# A minibinder against an arginine-rich helix

A binder at this site has to cover a small nonpolar patch while accommodating the charged side chains around it, which are costly to remove from water. The target is a winged helix-turn-helix domain-containing protein from Actinomycetes, and the sequence shown may be just one domain of it.

Target sequence: MATTDSDDANVSRAGDGVQHEVFVLDATSGPLVFHRAAAQLTRGDREIHLTITEYRLLSALVENAGRVLSRTALLEHVWERGFFGDERIVDVHIRRLRKKLELDPSEPRTLVTVRGLGYRLDVR

Starting minibinder, 90 residues: MTREEKKEEIRKIKKKYFKGEYDTDEAIDKIEEALKDIKDKEEIKEIAREIMEEYKDDFNSALMIALMFGYITDDDSVEDAFMKKHKKYL

On the target, Ile89 and Val92 form the patch, sharing a helix with Arg88, Asp91, His93, Arg95, Arg96 and Lys99. The preceding loop adds Arg81, Phe83, Gly85 and Asp86. The binder meets this surface mainly with helices 2 and 4.

All structures and changes in binding described here are computed predictions, not experimental observations. Each mutant is made from, and compared with, the best design so far, called the template.

## The central helices and the nonpolar patch

The first mutant changes binder Leu67 to Gln and Leu90 to Phe, and ranks lower than the template. On helix 4, Leu67 lies against target Ile89 and Val92, whereas Gln67 keeps only Ile89. Phe90, at the binder's C terminus, grazes target Arg81, and binder Glu79 loses its salt bridge to Arg96. A polar amide probably suits the patch poorly, although the edits are not separated.

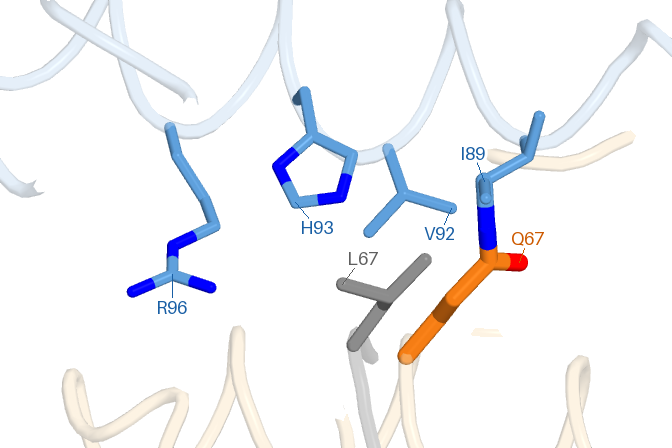
Binder Leu67 to Gln, with the old side chain in gray, the new one in orange, and target Ile89, Val92, His93 and Arg96 in blue. The close-ups each come from a single predicted structure, whose polar contacts are dashed; the text counts only contacts that most of the models share.

Changing binder Gly70 to Ala scores below the template. Either residue at this helix 4 position only brushes target Arg96, but binder Met64 loses contact with Arg88. The added methyl may shift how the helix sits.

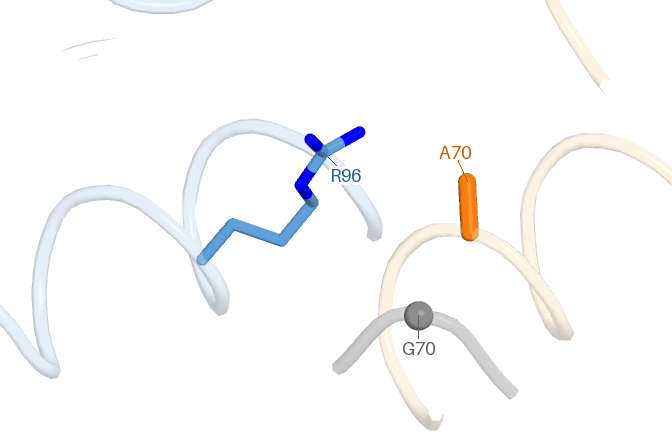
Binder Gly70 to Ala beside target Arg96.

Binder Ile28 to Val, on helix 2, is inferior by the score. Both side chains rest against target Arg95, so the contacts offer no clear explanation, though valine has less nonpolar surface to contribute.

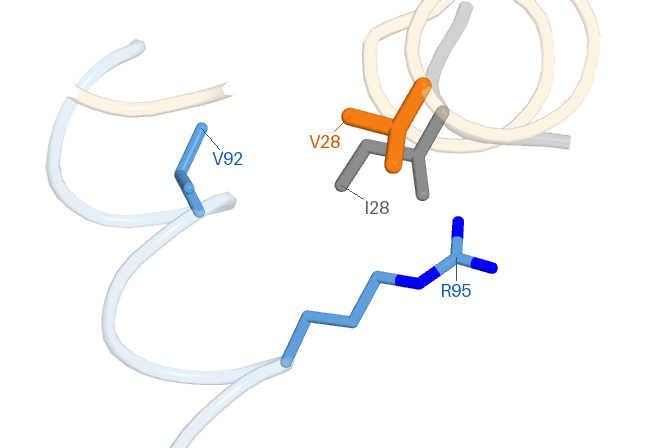
Binder Ile28 to Val with target Val92 and Arg95.

Combining binder Met64 to Phe with Tyr71 to Glu, both on helix 4, ranks lower. Phe64 retains methionine's contact with target Ile89 but not Arg88. Tyr71 lies along target Arg95, Arg96 and Lys99 and hydrogen bonds to Arg95, while Glu71 forms salt bridges with each. Binder Tyr17, Phe18 and Tyr22 gain contacts around target Asp86 and Arg88, but Arg95 loses a backbone hydrogen bond with binder Asp25 and a salt bridge with Asp29. Either edit could be responsible.

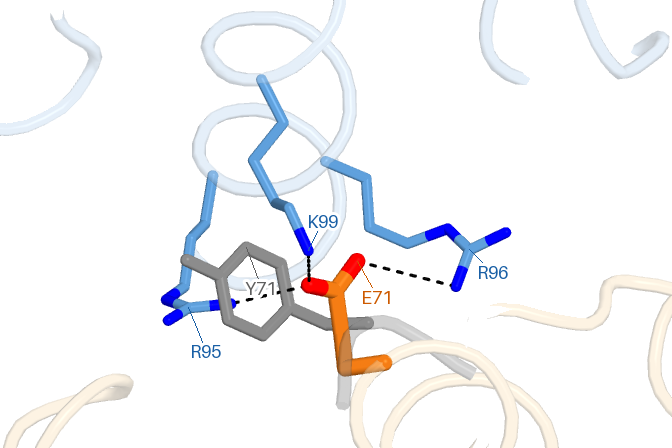
Binder Tyr71 to Glu with target Arg95, Arg96 and Lys99.

## Around target Arg88, Asp91 and the adjoining loop

With binder Tyr17 to Gly and Tyr71 to Gln, the mutant scores far below the template. It cannot be placed reliably on the target, so its contacts are unknown. In the template, Tyr17 on helix 1 lies against target Arg88. Losing both aromatic rings plausibly removes support for the target's arginines, and glycine may also loosen the helix.

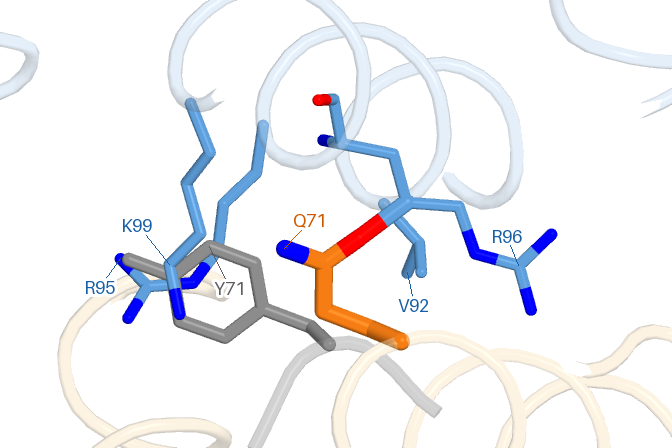
Binder Tyr71 to Gln with target Val92, Arg95, Arg96 and Lys99.

Binder Asn60 to Thr ranks about level with the template and is not kept. This helix 4 residue trades contact with target Gly85 for Asp86, suggesting that the loop accepts either small polar side chain.

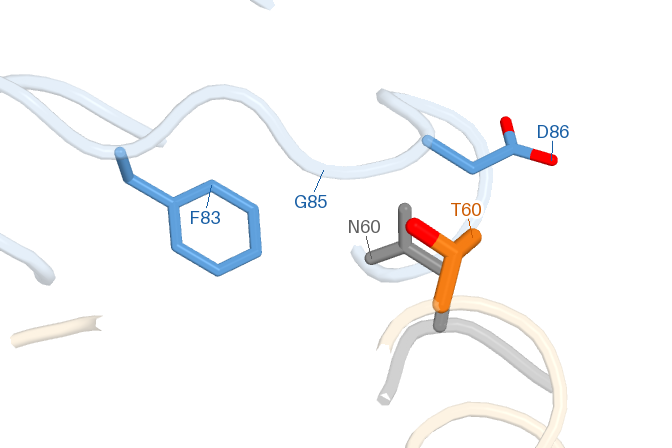
Binder Asn60 to Thr near target Phe83, Gly85 and Asp86.

Changing binder Thr24 to Arg is far inferior by the score. Thr24, on helix 2, hydrogen bonds to target Asp91 and fits against Asp91 and Val92. The mutant has no dependable modelled position. Arginine could in principle pair with aspartate, but it is probably too long here and brings positive charge close to target Arg88 and Arg95.

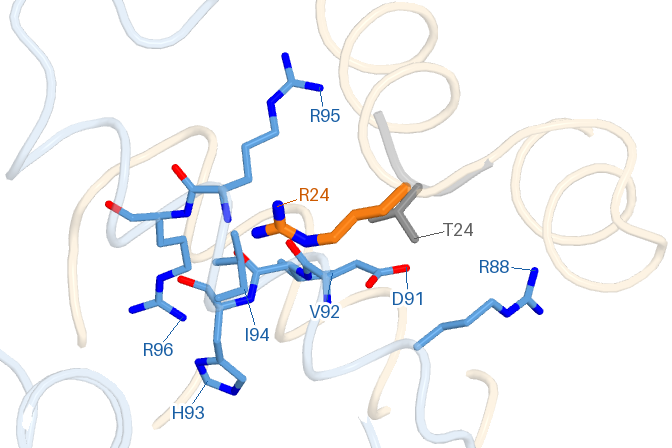
Binder Thr24 to Arg, laid onto the template's pose, with target Arg88, Asp91, Val92 and Arg95.

The mutant carrying binder Tyr17 to Trp and Thr24 to Lys ranks far lower. Its placement is uncertain, leaving the fate of the contacts with target Arg88, Asp91 and Val92 unknown. Lysine may share arginine's problems of length and charge, although the larger ring could contribute.

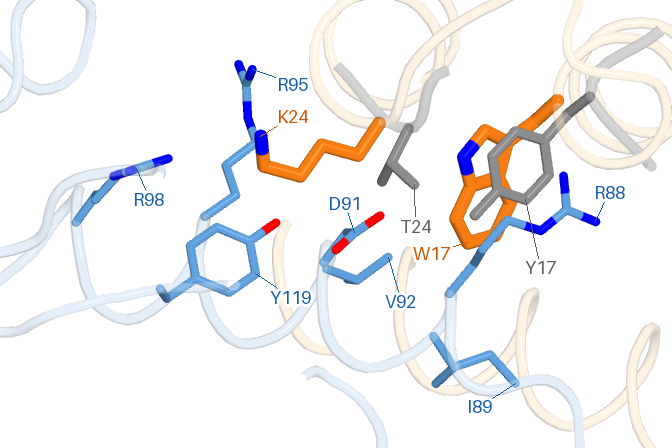
Binder Thr24 to Lys and Tyr17 to Trp with target Arg88, Ile89, Asp91, Val92 and Arg95.

Pairing binder Thr24 to Lys with Asn60 to Gln scores far below the template. No trustworthy arrangement replaces the old contacts with target Gly85, Asp91 and Val92. A long cation at position 24 is common to this mutant and the previous two, making it the likeliest cause.

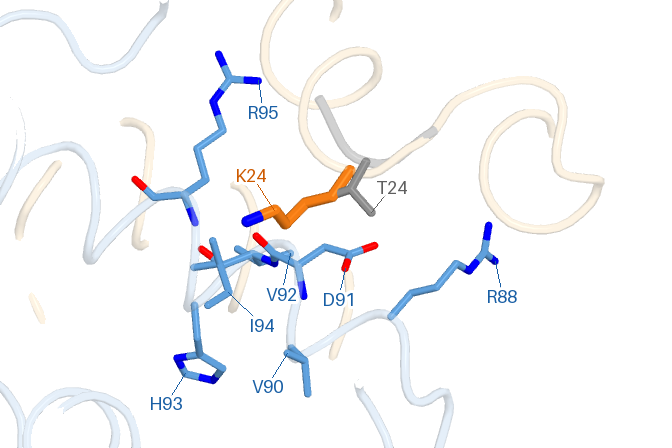
Binder Thr24 to Lys, laid onto the template's pose, with target Arg88, Asp91, Val92 and Arg95.

## The basic cluster and the interface rim

Binder Tyr71 to Asp ranks higher and becomes the template. The ring that lay along target Arg95, Arg96 and Lys99 gives way to a short carboxylate that forms salt bridges with Arg95 and Lys99. Binder Asp25 loses its backbone hydrogen bond to Arg95. A negative charge held close to helix 4 appears to suit this cluster well enough to offset the losses.

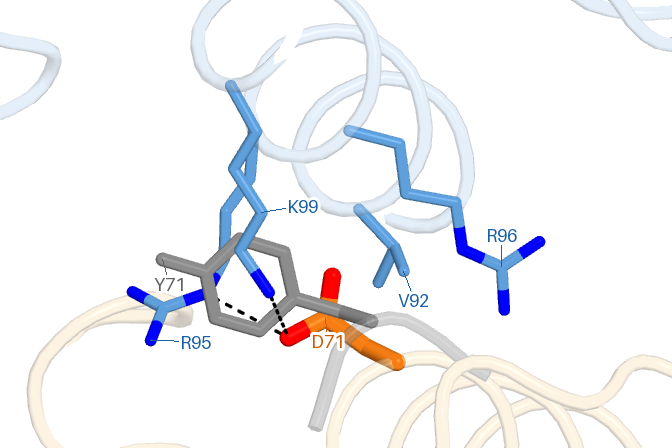
Binder Tyr71 to Asp with target Val92, Arg95, Arg96 and Lys99.

Changing binder Leu90 to Gln is superior by the score and is carried forward. The terminal leucine has no lasting contact with the target, and glutamine only skims target Arg81. These contacts hardly explain the gain, though a polar residue may be more comfortable at the chain's end.

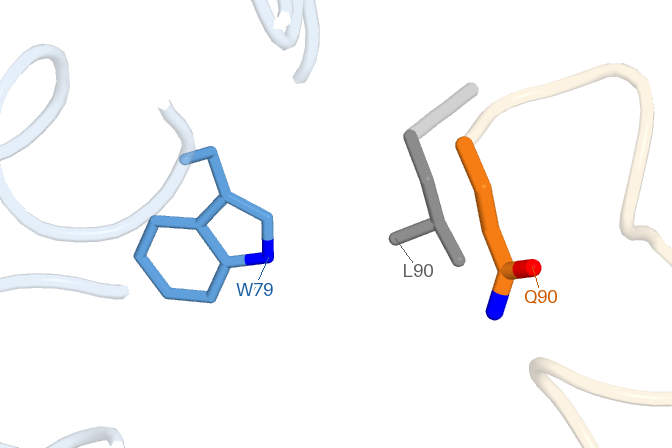
Binder Leu90 to Gln with target Trp79.

Binder Glu79 to Leu, on helix 5, scores about the same, so the template keeps glutamate. Leucine gives up the salt bridge to target Arg96, but binder Asp76 forms one instead. Neighboring acids seem able to substitute for each other here.

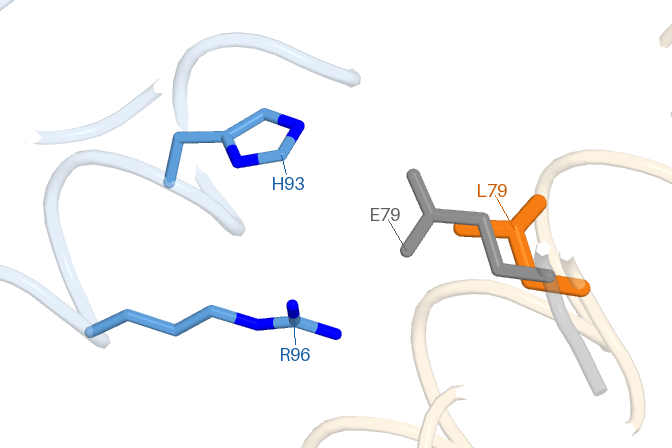
Binder Glu79 to Leu near target His93 and Arg96.

With binder Asp71 to Glu, the mutant ranks far lower. Glutamate keeps the salt bridges to target Arg95 and Lys99, adds one to Arg96 and reaches Val92, while binder Ile28 loses its contact with Val92. Since the charge is unchanged, the extra methylene presumably disturbs the fit. More salt bridges need not mean stronger predicted binding.

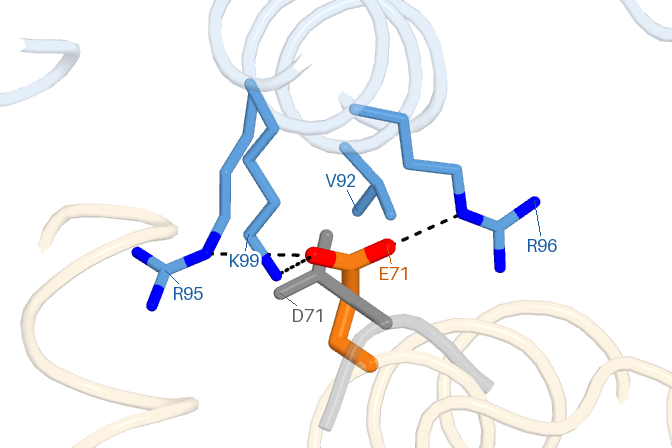
Binder Asp71 to Glu with target Val92, Arg95, Arg96 and Lys99.

Together, binder Asp25 to Glu and Asp71 to Asn are far inferior by the score. Glu25, on helix 2, preserves the salt bridge to target Arg95. Asn71 replaces aspartate's salt bridges to Arg95 and Lys99 with hydrogen bonds, and also bonds to the Val92 backbone. Binder Asp74 and Asp76 gain salt bridges, but Leu63 leaves target Phe83 and Leu67 loses a backbone hydrogen bond to Arg96. Neutralizing position 71 is a plausible cause, though it is not tested alone.

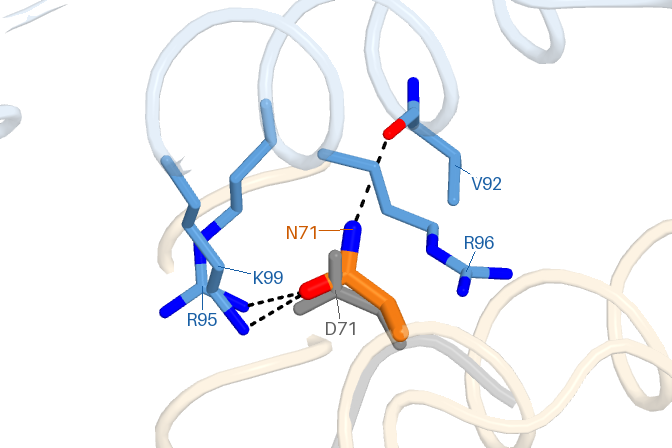
Binder Asp71 to Asn with target Val92, Arg95, Arg96 and Lys99.

Binder Gly70 to Gln roughly ties with the template and is not adopted. Position 70 remains at the fringe of target Arg96, which switches its salt bridge from binder Glu79 to Asp74 and loses its hydrogen bond with Leu67. Binder Met64 and Leu67 gain contacts with target Asp86 and His93, respectively. Because glutamine is tolerated, bulk alone is unlikely to explain the alanine result, although the templates differ.

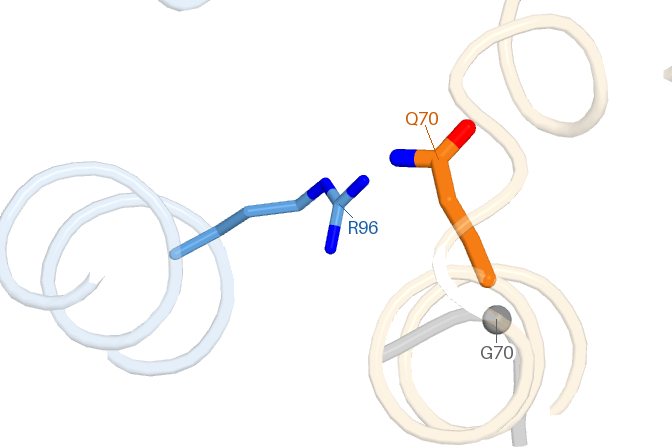
Binder Gly70 to Gln beside target Arg96.

## Nonpolar side chains at and behind the interface

The mutant with binder Ala48 to Leu and Leu67 to Ala scores above the template and replaces it. Position 48, on helix 3, makes no persistent target contact before or after. Ala67 still meets target Ile89 and Val92, without the backbone hydrogen bond to Arg96. Binder Glu32 now pairs with target Arg95, Met64 reaches Asp86, and Asp74 takes over Arg96 from Glu79. The helices may settle differently with one side chain enlarged and another trimmed, but neither edit can be credited alone.

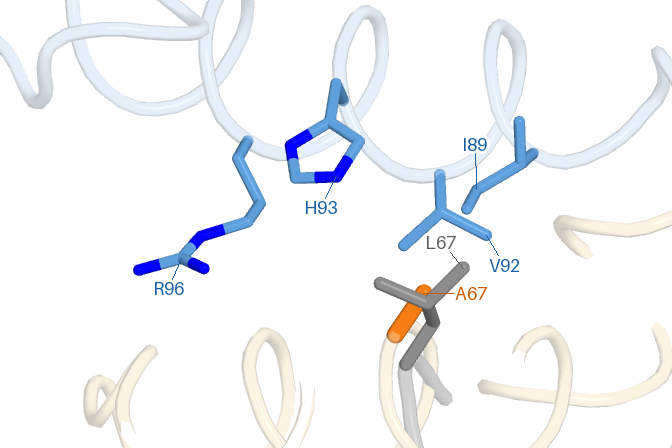
Binder Leu67 to Ala with target Ile89, Val92, His93 and Arg96.

Changing binder Phe18 to Leu and Met68 to Leu ranks far lower. Before and after, position 18 on helix 1 only grazes target Arg88, as position 68 on helix 4 does Val92. Elsewhere, binder Thr24 loses its hydrogen bond to target Asp91, Ile28 leaves Val92 and Asp71 no longer rests against Arg95, while Asp76 gains contact with Thr51. One or both original residues may brace the helices that present these side chains.

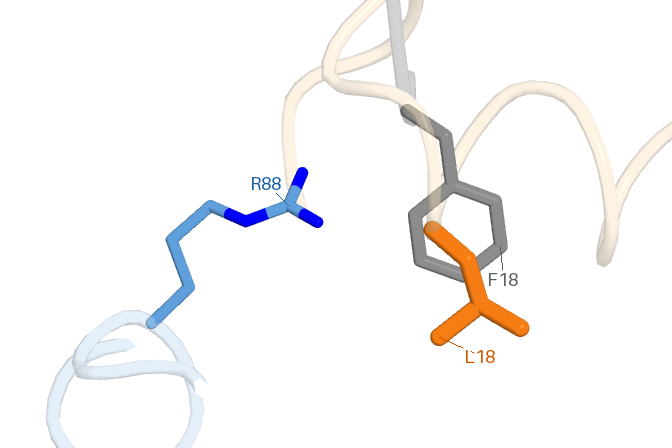
Binder Phe18 to Leu with target Arg88.

## The whole interface

The best design carries Ala48 to Leu, Leu67 to Ala, Tyr71 to Asp and Leu90 to Gln. It ranks far higher than the starting design, and its interface is predicted with confidence.

Final sequence: MTREEKKEEIRKIKKKYFKGEYDTDEAIDKIEEALKDIKDKEEIKEILREIMEEYKDDFNSALMIAAMFGDITDDDSVEDAFMKKHKKYQ

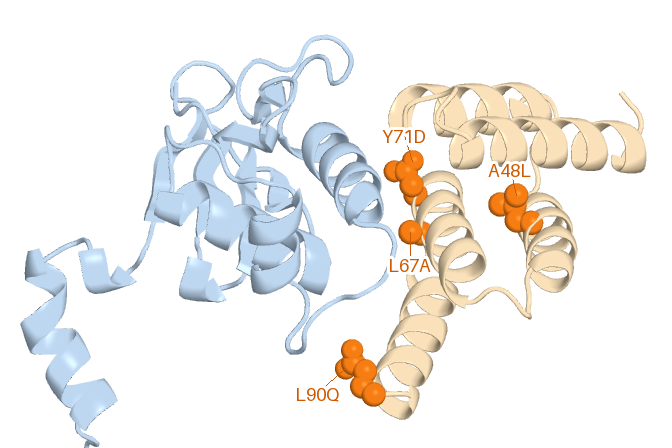
The final complex, with the target in pale blue, the binder in pale orange and the side chains that differ from the start as orange spheres.

The predictions favor a binder with a compact nonpolar center bordered by acids. Binder Ile28, Leu63, Met64 and Ala67 cover target Ile89 and Val92, with the alanine supported only in combination with Leu48. Tyr17 lies against target Arg88, and the small hydroxyl side chain of Thr24 engages Asp91. Binder Asp25, Asp29 and Glu32 surround target Arg95, while Arg96 accepts any of several nearby acids. The clearest preference is for a short acid, aspartate, at position 71, pairing with Arg95 and Lys99. At the C terminus, glutamine is favored over leucine.

The predictions disfavor long cations at position 24, valine at 28, alanine at 70 and glutamate at 71. Paired edits also caution against amides at 67 or 71 and against replacing Tyr17, Phe18, Met64 or Met68, although their individual effects remain unresolved.